User: What chemical problem does this site on phytoene synthase from Alphaproteobacteria pose? The target sequence is: MVNQTAYNSLRQHAPRLALALLFQPEKQKATLSTLLLLGLEFDRIAAQVSEPMLAMIRLQWWQDQLDTDNASAGPLAAHLKNQLLSGELTAEDISSLLVCWRQSIELGTSDSADNWAQLIHLMSVKAGLKRTDFAEEIGRSVALSRAGQPVNVPSSNEIYAQAGKGSEFLICLAYLARQAAERDVTRTPFLIFGLLYQVILRPTSR
The starting minibinder, with 72 residues, is: MSEQEKEYEELVKKFYEAIEYAYELSLEIIKEHAEGLSEEEKEEYIKELNEYTSAFYKKLKKYLRRLARRNR

The two are predicted to dock like this:
Amino acid sequence: MVNQTAYNSLRQHAPRLALALLFQPEKQKATLSTLLLLGLEFDRIAAQVSEPMLAMIRLQWWQDQLDTDNASAGPLAAHLKNQLLSGELTAEDISSLLVCWRQSIELGTSDSADNWAQLIHLMSVKAGLKRTDFAEEIGRSVALSRAGQPVNVPSSNEIYAQAGKGSEFLICLAYLARQAAERDVTRTPFLIFGLLYQVILRPTSR
Amino acid sequence: MSEQEKEYEELVKKFYEAIEYAYELSLEIIKEHAEGLSEEEKEEYIKELNEYTSAFYKKLKKYLRRLARRNR
Repeated sequence: MVNQTAYNSLRQHAPRLALALLFQPEKQKATLSTLLLLGLEFDRIAAQVSEPMLAMIRLQWWQDQLDTDNASAGPLAAHLKNQLLSGELTAEDISSLLVCWRQSIELGTSDSADNWAQLIHLMSVKAGLKRTDFAEEIGRSVALSRAGQPVNVPSSNEIYAQAGKGSEFLICLAYLARQAAERDVTRTPFLIFGLLYQVILRPTSR
Repeated sequence: MSEQEKEYEELVKKFYEAIEYAYELSLEIIKEHAEGLSEEEKEEYIKELNEYTSAFYKKLKKYLRRLARRNR
């Protein structure tokens, strides 16, 4: 499908993560969705292969996609190419992420915590947020929660106090990481409305 | 249409979109858990979800009415 937006691709592949981006400006949604999709793809490459060399070959393919003269091979590569051509993402941005996933494969790490710390930090920069130390902590927590490990994330109030307006996606990601780590899946549908309460109704409830 | 009215309309649209998204995502999560649920359990989860969504919608409408008064 040549007309699907990066955000709609994210809604299909990772609807909980896409919810975190709902309140971002439309231009940011495309950039941030592309980054989240790349992170998910790099995790899949690292997790699916029985041999590290095959994973490294697949990551090299993504390195080669940074040359925008190459024809795109698939929707995600096309989204990345659009971001590179617009200047919203740079080749250096993506090369730095690829280094992180290569290193984690070489070390045999299983949780991607440092990889996602760098990914969410880059997303915060692209969202125009001033420096926030919580972006890396939240990124680690997203990865750790997927690996079934305990997480400790800042509160919504702490995130908002440090990063200000526009930090809604960080608040959402922290909330989702905490809920996924608690492992009570029978109440997860109702907890999604708790997230909307935090983002939409917070000023009227506090 | 003034700039303030356009901002309000966009905010209202995003709030309704968020509720629809939350409902759709919640239904997908129930489907993901279906392998361990009886049909009766599925019906109960959907009933609870509908009640919760309705309650949240009512809170949102109340909030939007307060916003409309302040923007008068």

Advisor: The site is mostly helical and mixes hydrophobic side chains with charged ones, so a binder must cover greasy surface without burying unpartnered charges. Every structure and outcome here is a computed view of the interface, with no laboratory measurement behind it. The starting design, our initial working design, has no reliably predicted binding position.

User: Does S26A with E48R make a tighter or a looser binder?

Advisor: Neither; predicted binding is about the same. Trimming a hydroxyl from binder helix 1 and reversing a charge on helix 2 still leave no dependable placement. Neither replacement is kept.

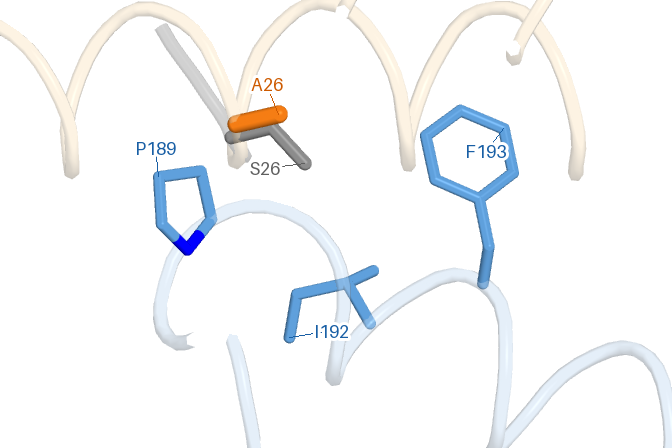
S26A near target P189, I192 and F193, with the old side chain gray, the new one orange and target residues blue. Only one of the repeated predictions is pictured each time, with dashes for its possible hydrogen bonds; the text goes by what most predictions agree on, which may be fewer bonds.

User: Where does a variant with F15W, S26A and Y63K stand?

Advisor: Ahead in predicted binding, and all three carry forward. A defined complex appears: binder W15 rests against target I200, A26 meets target P189, and K63 hydrogen-bonds to the backbone of target I200. Nonpolar contacts and a backbone bond plausibly help together, but their shares cannot be separated.

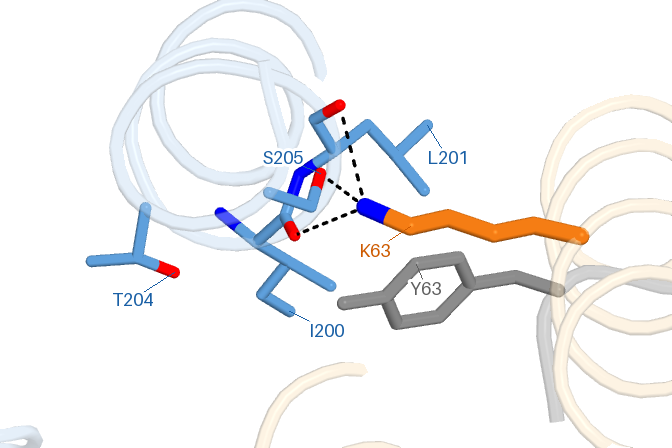
Y63K near target I200, L201, T204 and S205.

User: True or false: Y21F with I29E boosts affinity.

Advisor: False; predicted affinity stays level, and neither is kept. Binder F21 retains the tyrosine's contacts with target R11, A18 and L19, and touches P15 instead of hydrogen-bonding to its backbone. Binder E29 stays against target P189 but trades I192 for a salt bridge with R16. Gains and losses may cancel.

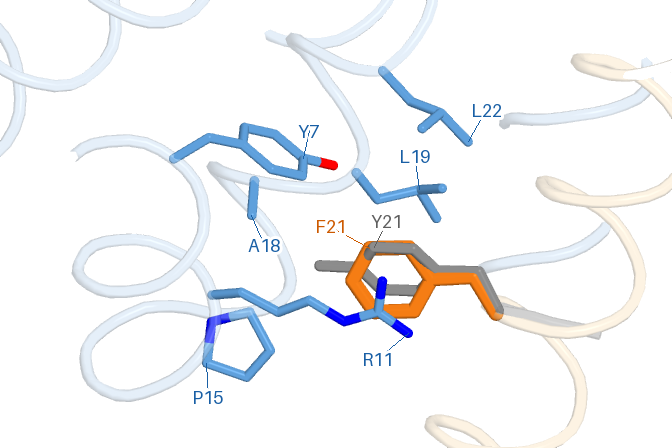
Y21F near target R11, P15, A18 and L19.

User: Do A26V, I30F and T53Y together compromise binding?

Advisor: Yes, predicted binding suffers, so they are dropped. Binder A26 and I30 ordinarily touch target P189, and T53 touches target F193. With all three enlarged, the complex cannot be placed reliably, perhaps because the helices are crowded apart.

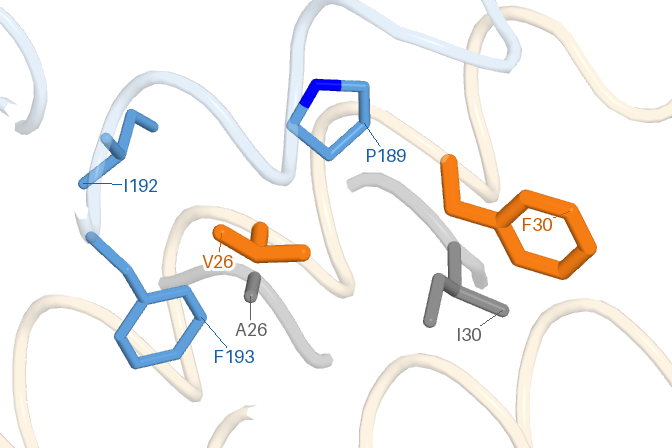
A26V and I30F near target P189, I192 and F193.

User: What is the expected outcome of L25A with F56Y?

Advisor: Probably diminished binding; the working design stays. Binder L25 covers target P15, R16 and I192, while F56 lies among target F193, L196, Y197 and L201. Shrinking one and adding a hydroxyl to the other leaves no trustworthy complex, and either could be responsible.

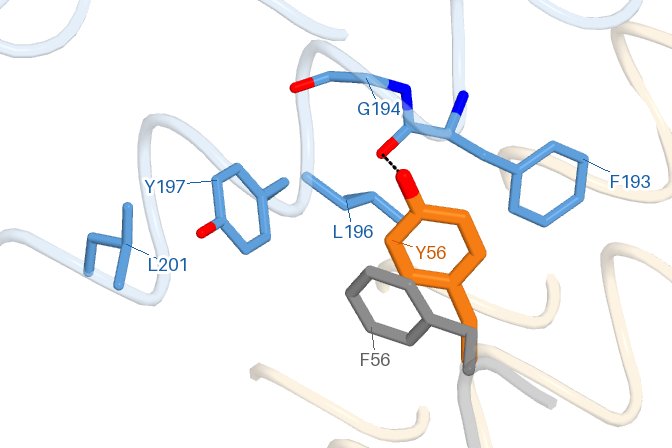
F56Y near target F193, L196, Y197 and L201.

User: Is the variant with I29W and K63L tighter or looser?

Advisor: Looser, by prediction, and it is set aside. The binder again has no settled position. Its tryptophan may be too bulky for isoleucine's place against target P189 and I192, and its leucine cannot donate lysine's side-chain hydrogen bond to target I200.

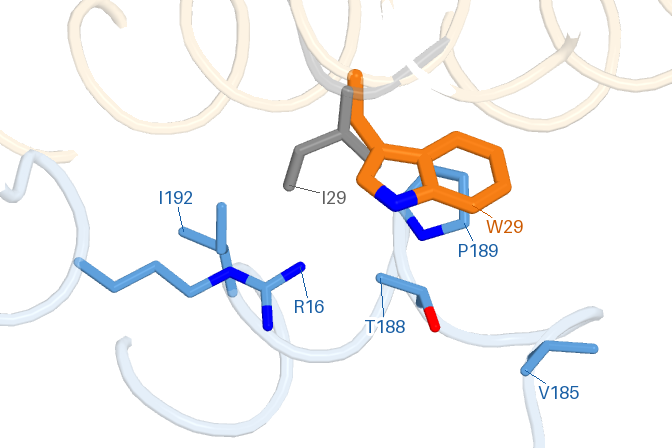
I29W near target R16, P189 and I192.

User: Where does Y21F with Y45M stand against the working design?

Advisor: Ahead in the predictions, so both are adopted. Binder F21 again gives up the backbone hydrogen bond while lying against target R11, P15, A18 and L19. On helix 2, M45 keeps the tyrosine's contact with target T186 and exchanges F190 for P189. Binder I19 also reaches target L196. Less polar side chains may suit these spots, though neither replacement is tested alone.

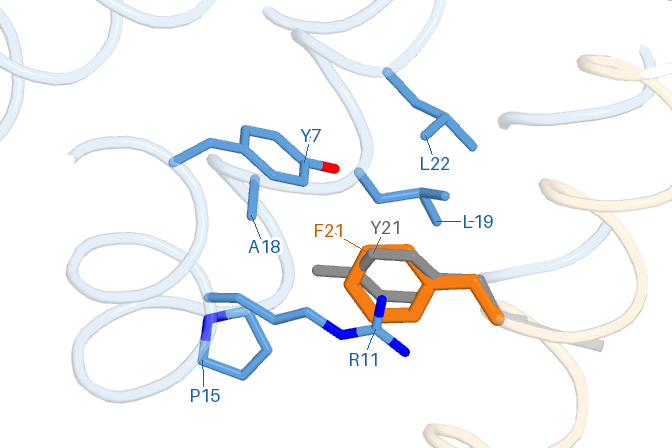
Y21F beside target Y7, R11, P15, A18 and L19.

User: True or false: I29E alone raises affinity.

Advisor: False; predicted affinity falls, and isoleucine stays. Binder E29 retains target P189, adds T188 and forms a salt bridge with R16. Apparently that pairing alone does not repay the cost of putting a charge beside nonpolar surface.

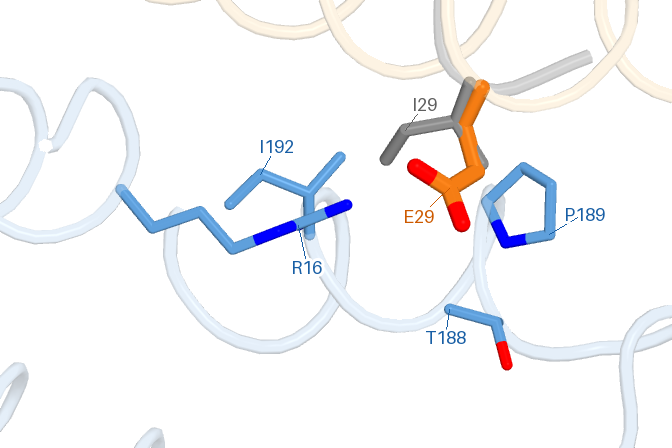
I29E near target R16, T188, P189 and I192.

User: Does E17W with M45N compromise binding?

Advisor: Yes, in the model, and both are dropped. Binder position 17 leaves target L22 and only grazes E26 and K29, while position 45 trades firm contact with target T186 and P189 for a brush with T186 and F190. The binder shifts, gaining a salt bridge from E28 to target R11 but losing that from K14 to target E26. Looser contact at both edited positions may explain the decline.

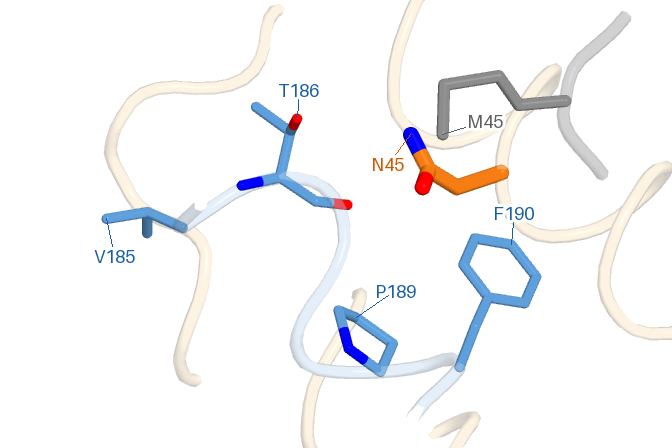
M45N near target V185, T186, P189 and F190.

User: What should we expect from A22R with R66K?

Advisor: Probably much weaker binding, with no credible placement, so the working design holds. Binder A22 sits against target F193 and L196, an awkward place for a long, charged arginine. That is the likelier cause, since binder R66 has no lasting target contact.

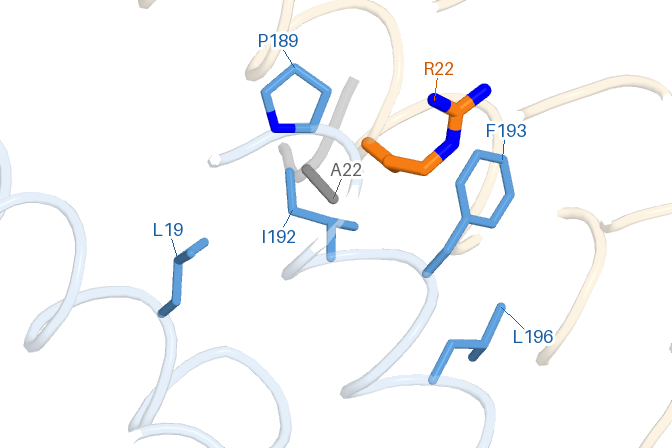
A22R near target L19, I192, F193 and L196.

User: Does F56M tighten or loosen binding?

Advisor: Neither; predicted affinity matches the working design, which keeps phenylalanine. Binder M56 touches the same target residues, F193, L196, Y197 and L201. This suggests that hydrophobic bulk matters more here than an aromatic ring.

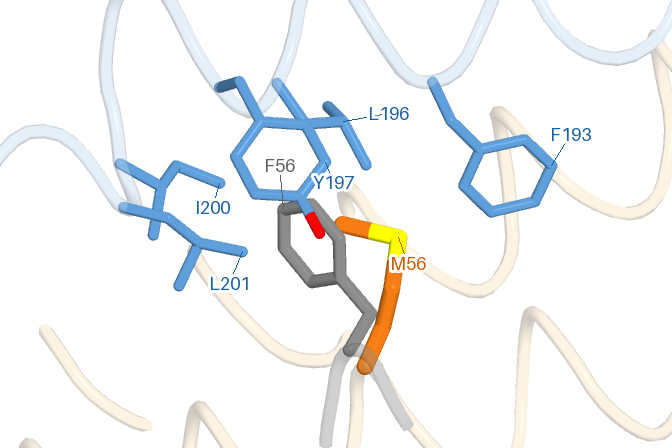
F56M near target F193, L196, Y197 and L201.

User: Where does L25I stand?

Advisor: Ahead in predicted binding, and it carries forward. Binder I25 keeps target P15, R16 and I192 and adds L19. Elsewhere, binder K14 gains target L22 and K63 settles against target I200 and L201, while binder W15 loses target F23 and F56 loses target Y197. Branching closer to the backbone may fit this patch better.

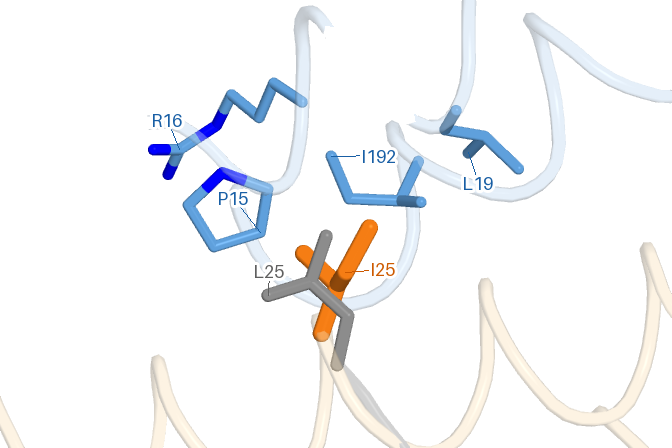
L25I near target P15, R16, L19 and I192.

User: True or false: I29E with H33I boosts affinity.

Advisor: True, predicted affinity rises, and both join the working design. Binder E29 pairs with target R16 and keeps P189, though it leaves I192. Where binder H33 only skims target V185, I33 lies against V185, T186 and P189. Binder E48 also gains a salt bridge with target R187. Added hydrophobic cover may offset the glutamate's earlier cost, but H33I is never tested alone.

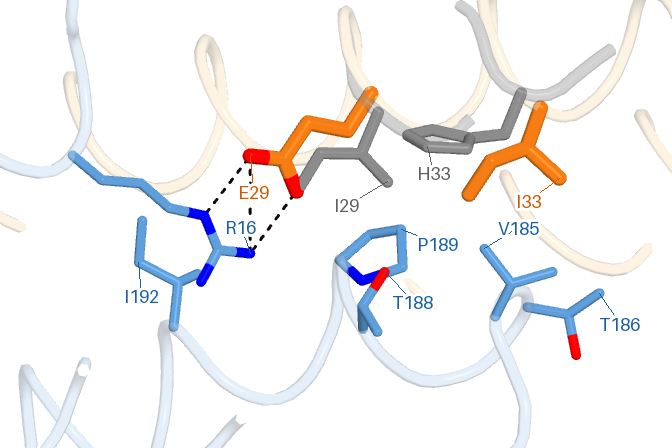
I29E and H33I near target R16, V185, T186 and P189.

User: Does A26I with K63S compromise binding?

Advisor: Yes, predicted binding weakens, and neither stays. Binder I26 extends beyond target P189 to I192 and F193, but binder A22 loses I192 and T53 loses F193. Binder S63 gives up the hydrogen bond to target I200 and hardly reaches L201 and T204. Crowding, the missing bond or both could be responsible.

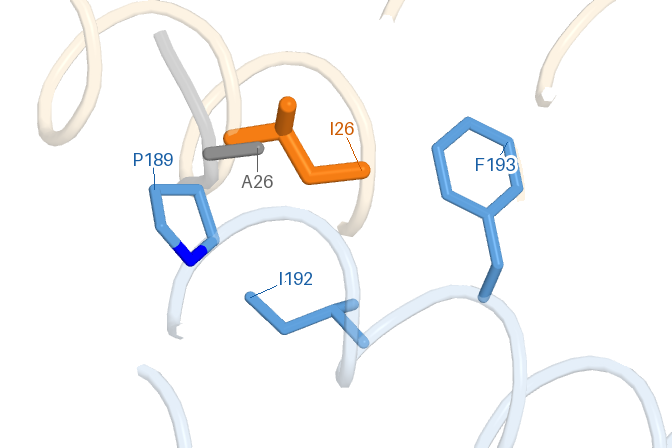
A26I near target P189, I192 and F193.

User: What is the expected outcome of K13E with R72Q?

Advisor: Probably unchanged binding, so neither is adopted. These binder positions, on helix 1 and at the chain's end, make no persistent target contact before or after, which may be why their charge matters little.

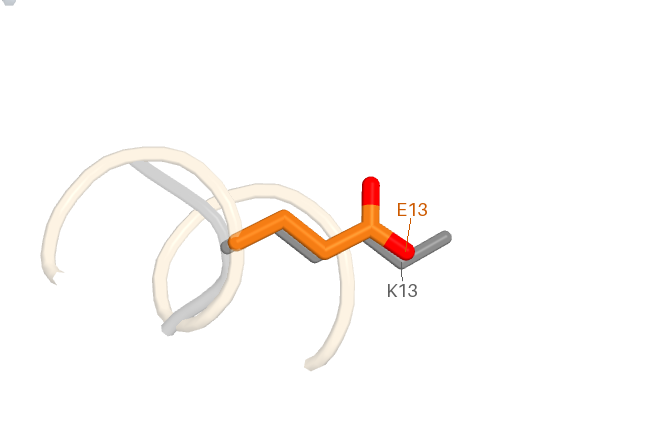
K13E, with no target residue close enough to be drawn.

User: Is E24N with F56Y tighter or looser?

Advisor: Looser in the predictions, and both are dropped. Binder N24 loses the glutamate's salt bridge with target R11. Binder Y56 keeps target F193, L196 and L201 and hydrogen-bonds to the F193 backbone, but loses Y197 and I200. The new bond apparently cannot cover the combined losses.

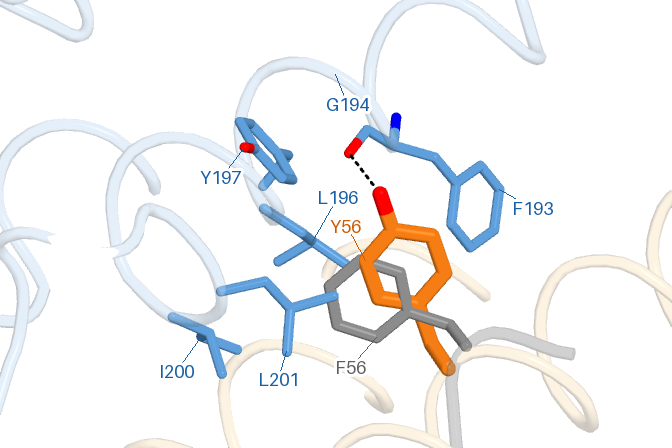
F56Y beside target F193, L196, Y197, I200 and L201.

User: Where does A26G with F56K stand?

Advisor: Far behind in predicted binding; the working design stays. Without alanine's methyl, binder G26 scarcely meets target P189, and glycine may also weaken the helix. Binder K56 retains target F193 but loses L196, Y197, I200 and L201, consistent with a charge being unwelcome there. The binder's polar links to target R187 also disappear.

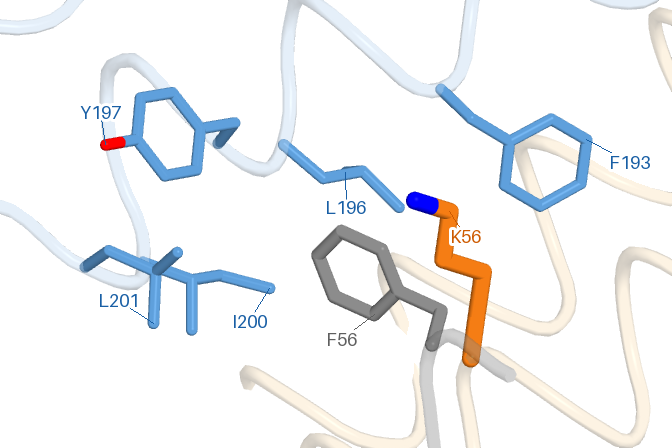
F56K near target F193, L196, Y197, I200 and L201.

User: True or false: L11I with L60Y boosts affinity.

Advisor: False; predicted affinity drops, and neither is kept. Binder I11 loses the leucine's contact with target F23. Binder L60 only brushes target I200 and L201, whereas Y60 reaches Y197, possibly displacing binder F56, which loses that contact. Binder Y52 also loses its hydrogen bond to target R187.

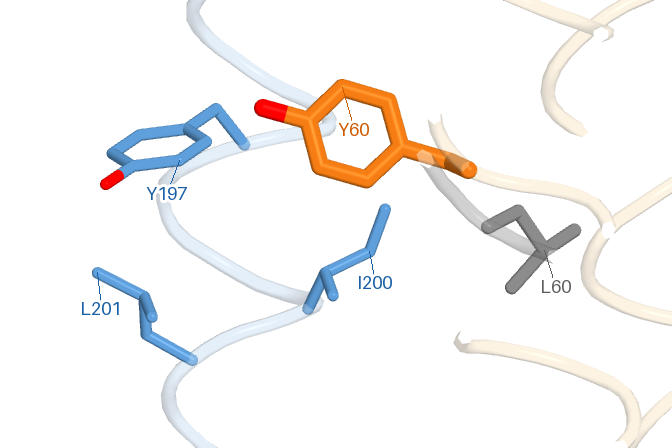
L60Y near target Y197, I200 and L201.

User: Which design comes out best overall?

Advisor: The one carrying F15W, Y21F, L25I, S26A, I29E, H33I, Y45M and Y63K. It is predicted to bind far better than the start, with a confidently modelled interface. Its sequence is: MSEQEKEYEELVKKWYEAIEFAYEIALEEIKEIAEGLSEEEKEEMIKELNEYTSAFYKKLKKKLRRLARRNR

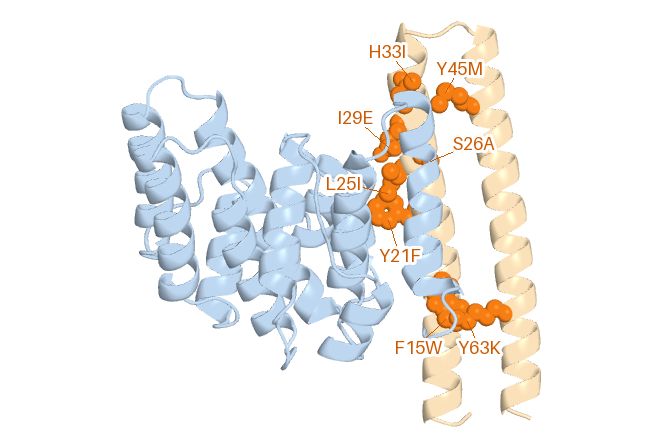
The whole final complex, with the target pale blue, the binder pale orange and side chains that differ from the start as orange spheres.

User: What does this target want from a binder?

Advisor: The predictions favor a close-fitting hydrophobic face with polar partners at its edges. On binder helix 1, W15 covers target F23 and I200, while F21 and I25 cover target P15 and L19. Small alanines at binder positions 22 and 26 fit against target L196, I192 and P189, with I30 and I33 continuing the cover toward V185. On helix 2, M45 meets target T186, and L49, Y52 and T53 gather around target F193. Binder position 56 favors a sizeable nonpolar side chain, phenylalanine or methionine.

Around that face, the favored design pairs binder K14 with target E26, E24 with target R11, and E48 and Y52 with target R187, while binder K63 bonds to the target's I200 backbone. Binder E29 pairs with target R16, but comes out ahead only alongside I33.

The predictions argue against extra bulk at binder positions 22 and 26, glycine at 26, a shortened side chain at 25 or 45, polar groups at 56, and losing the lysine at 63. These warnings come from combined replacements, so each remains an inference.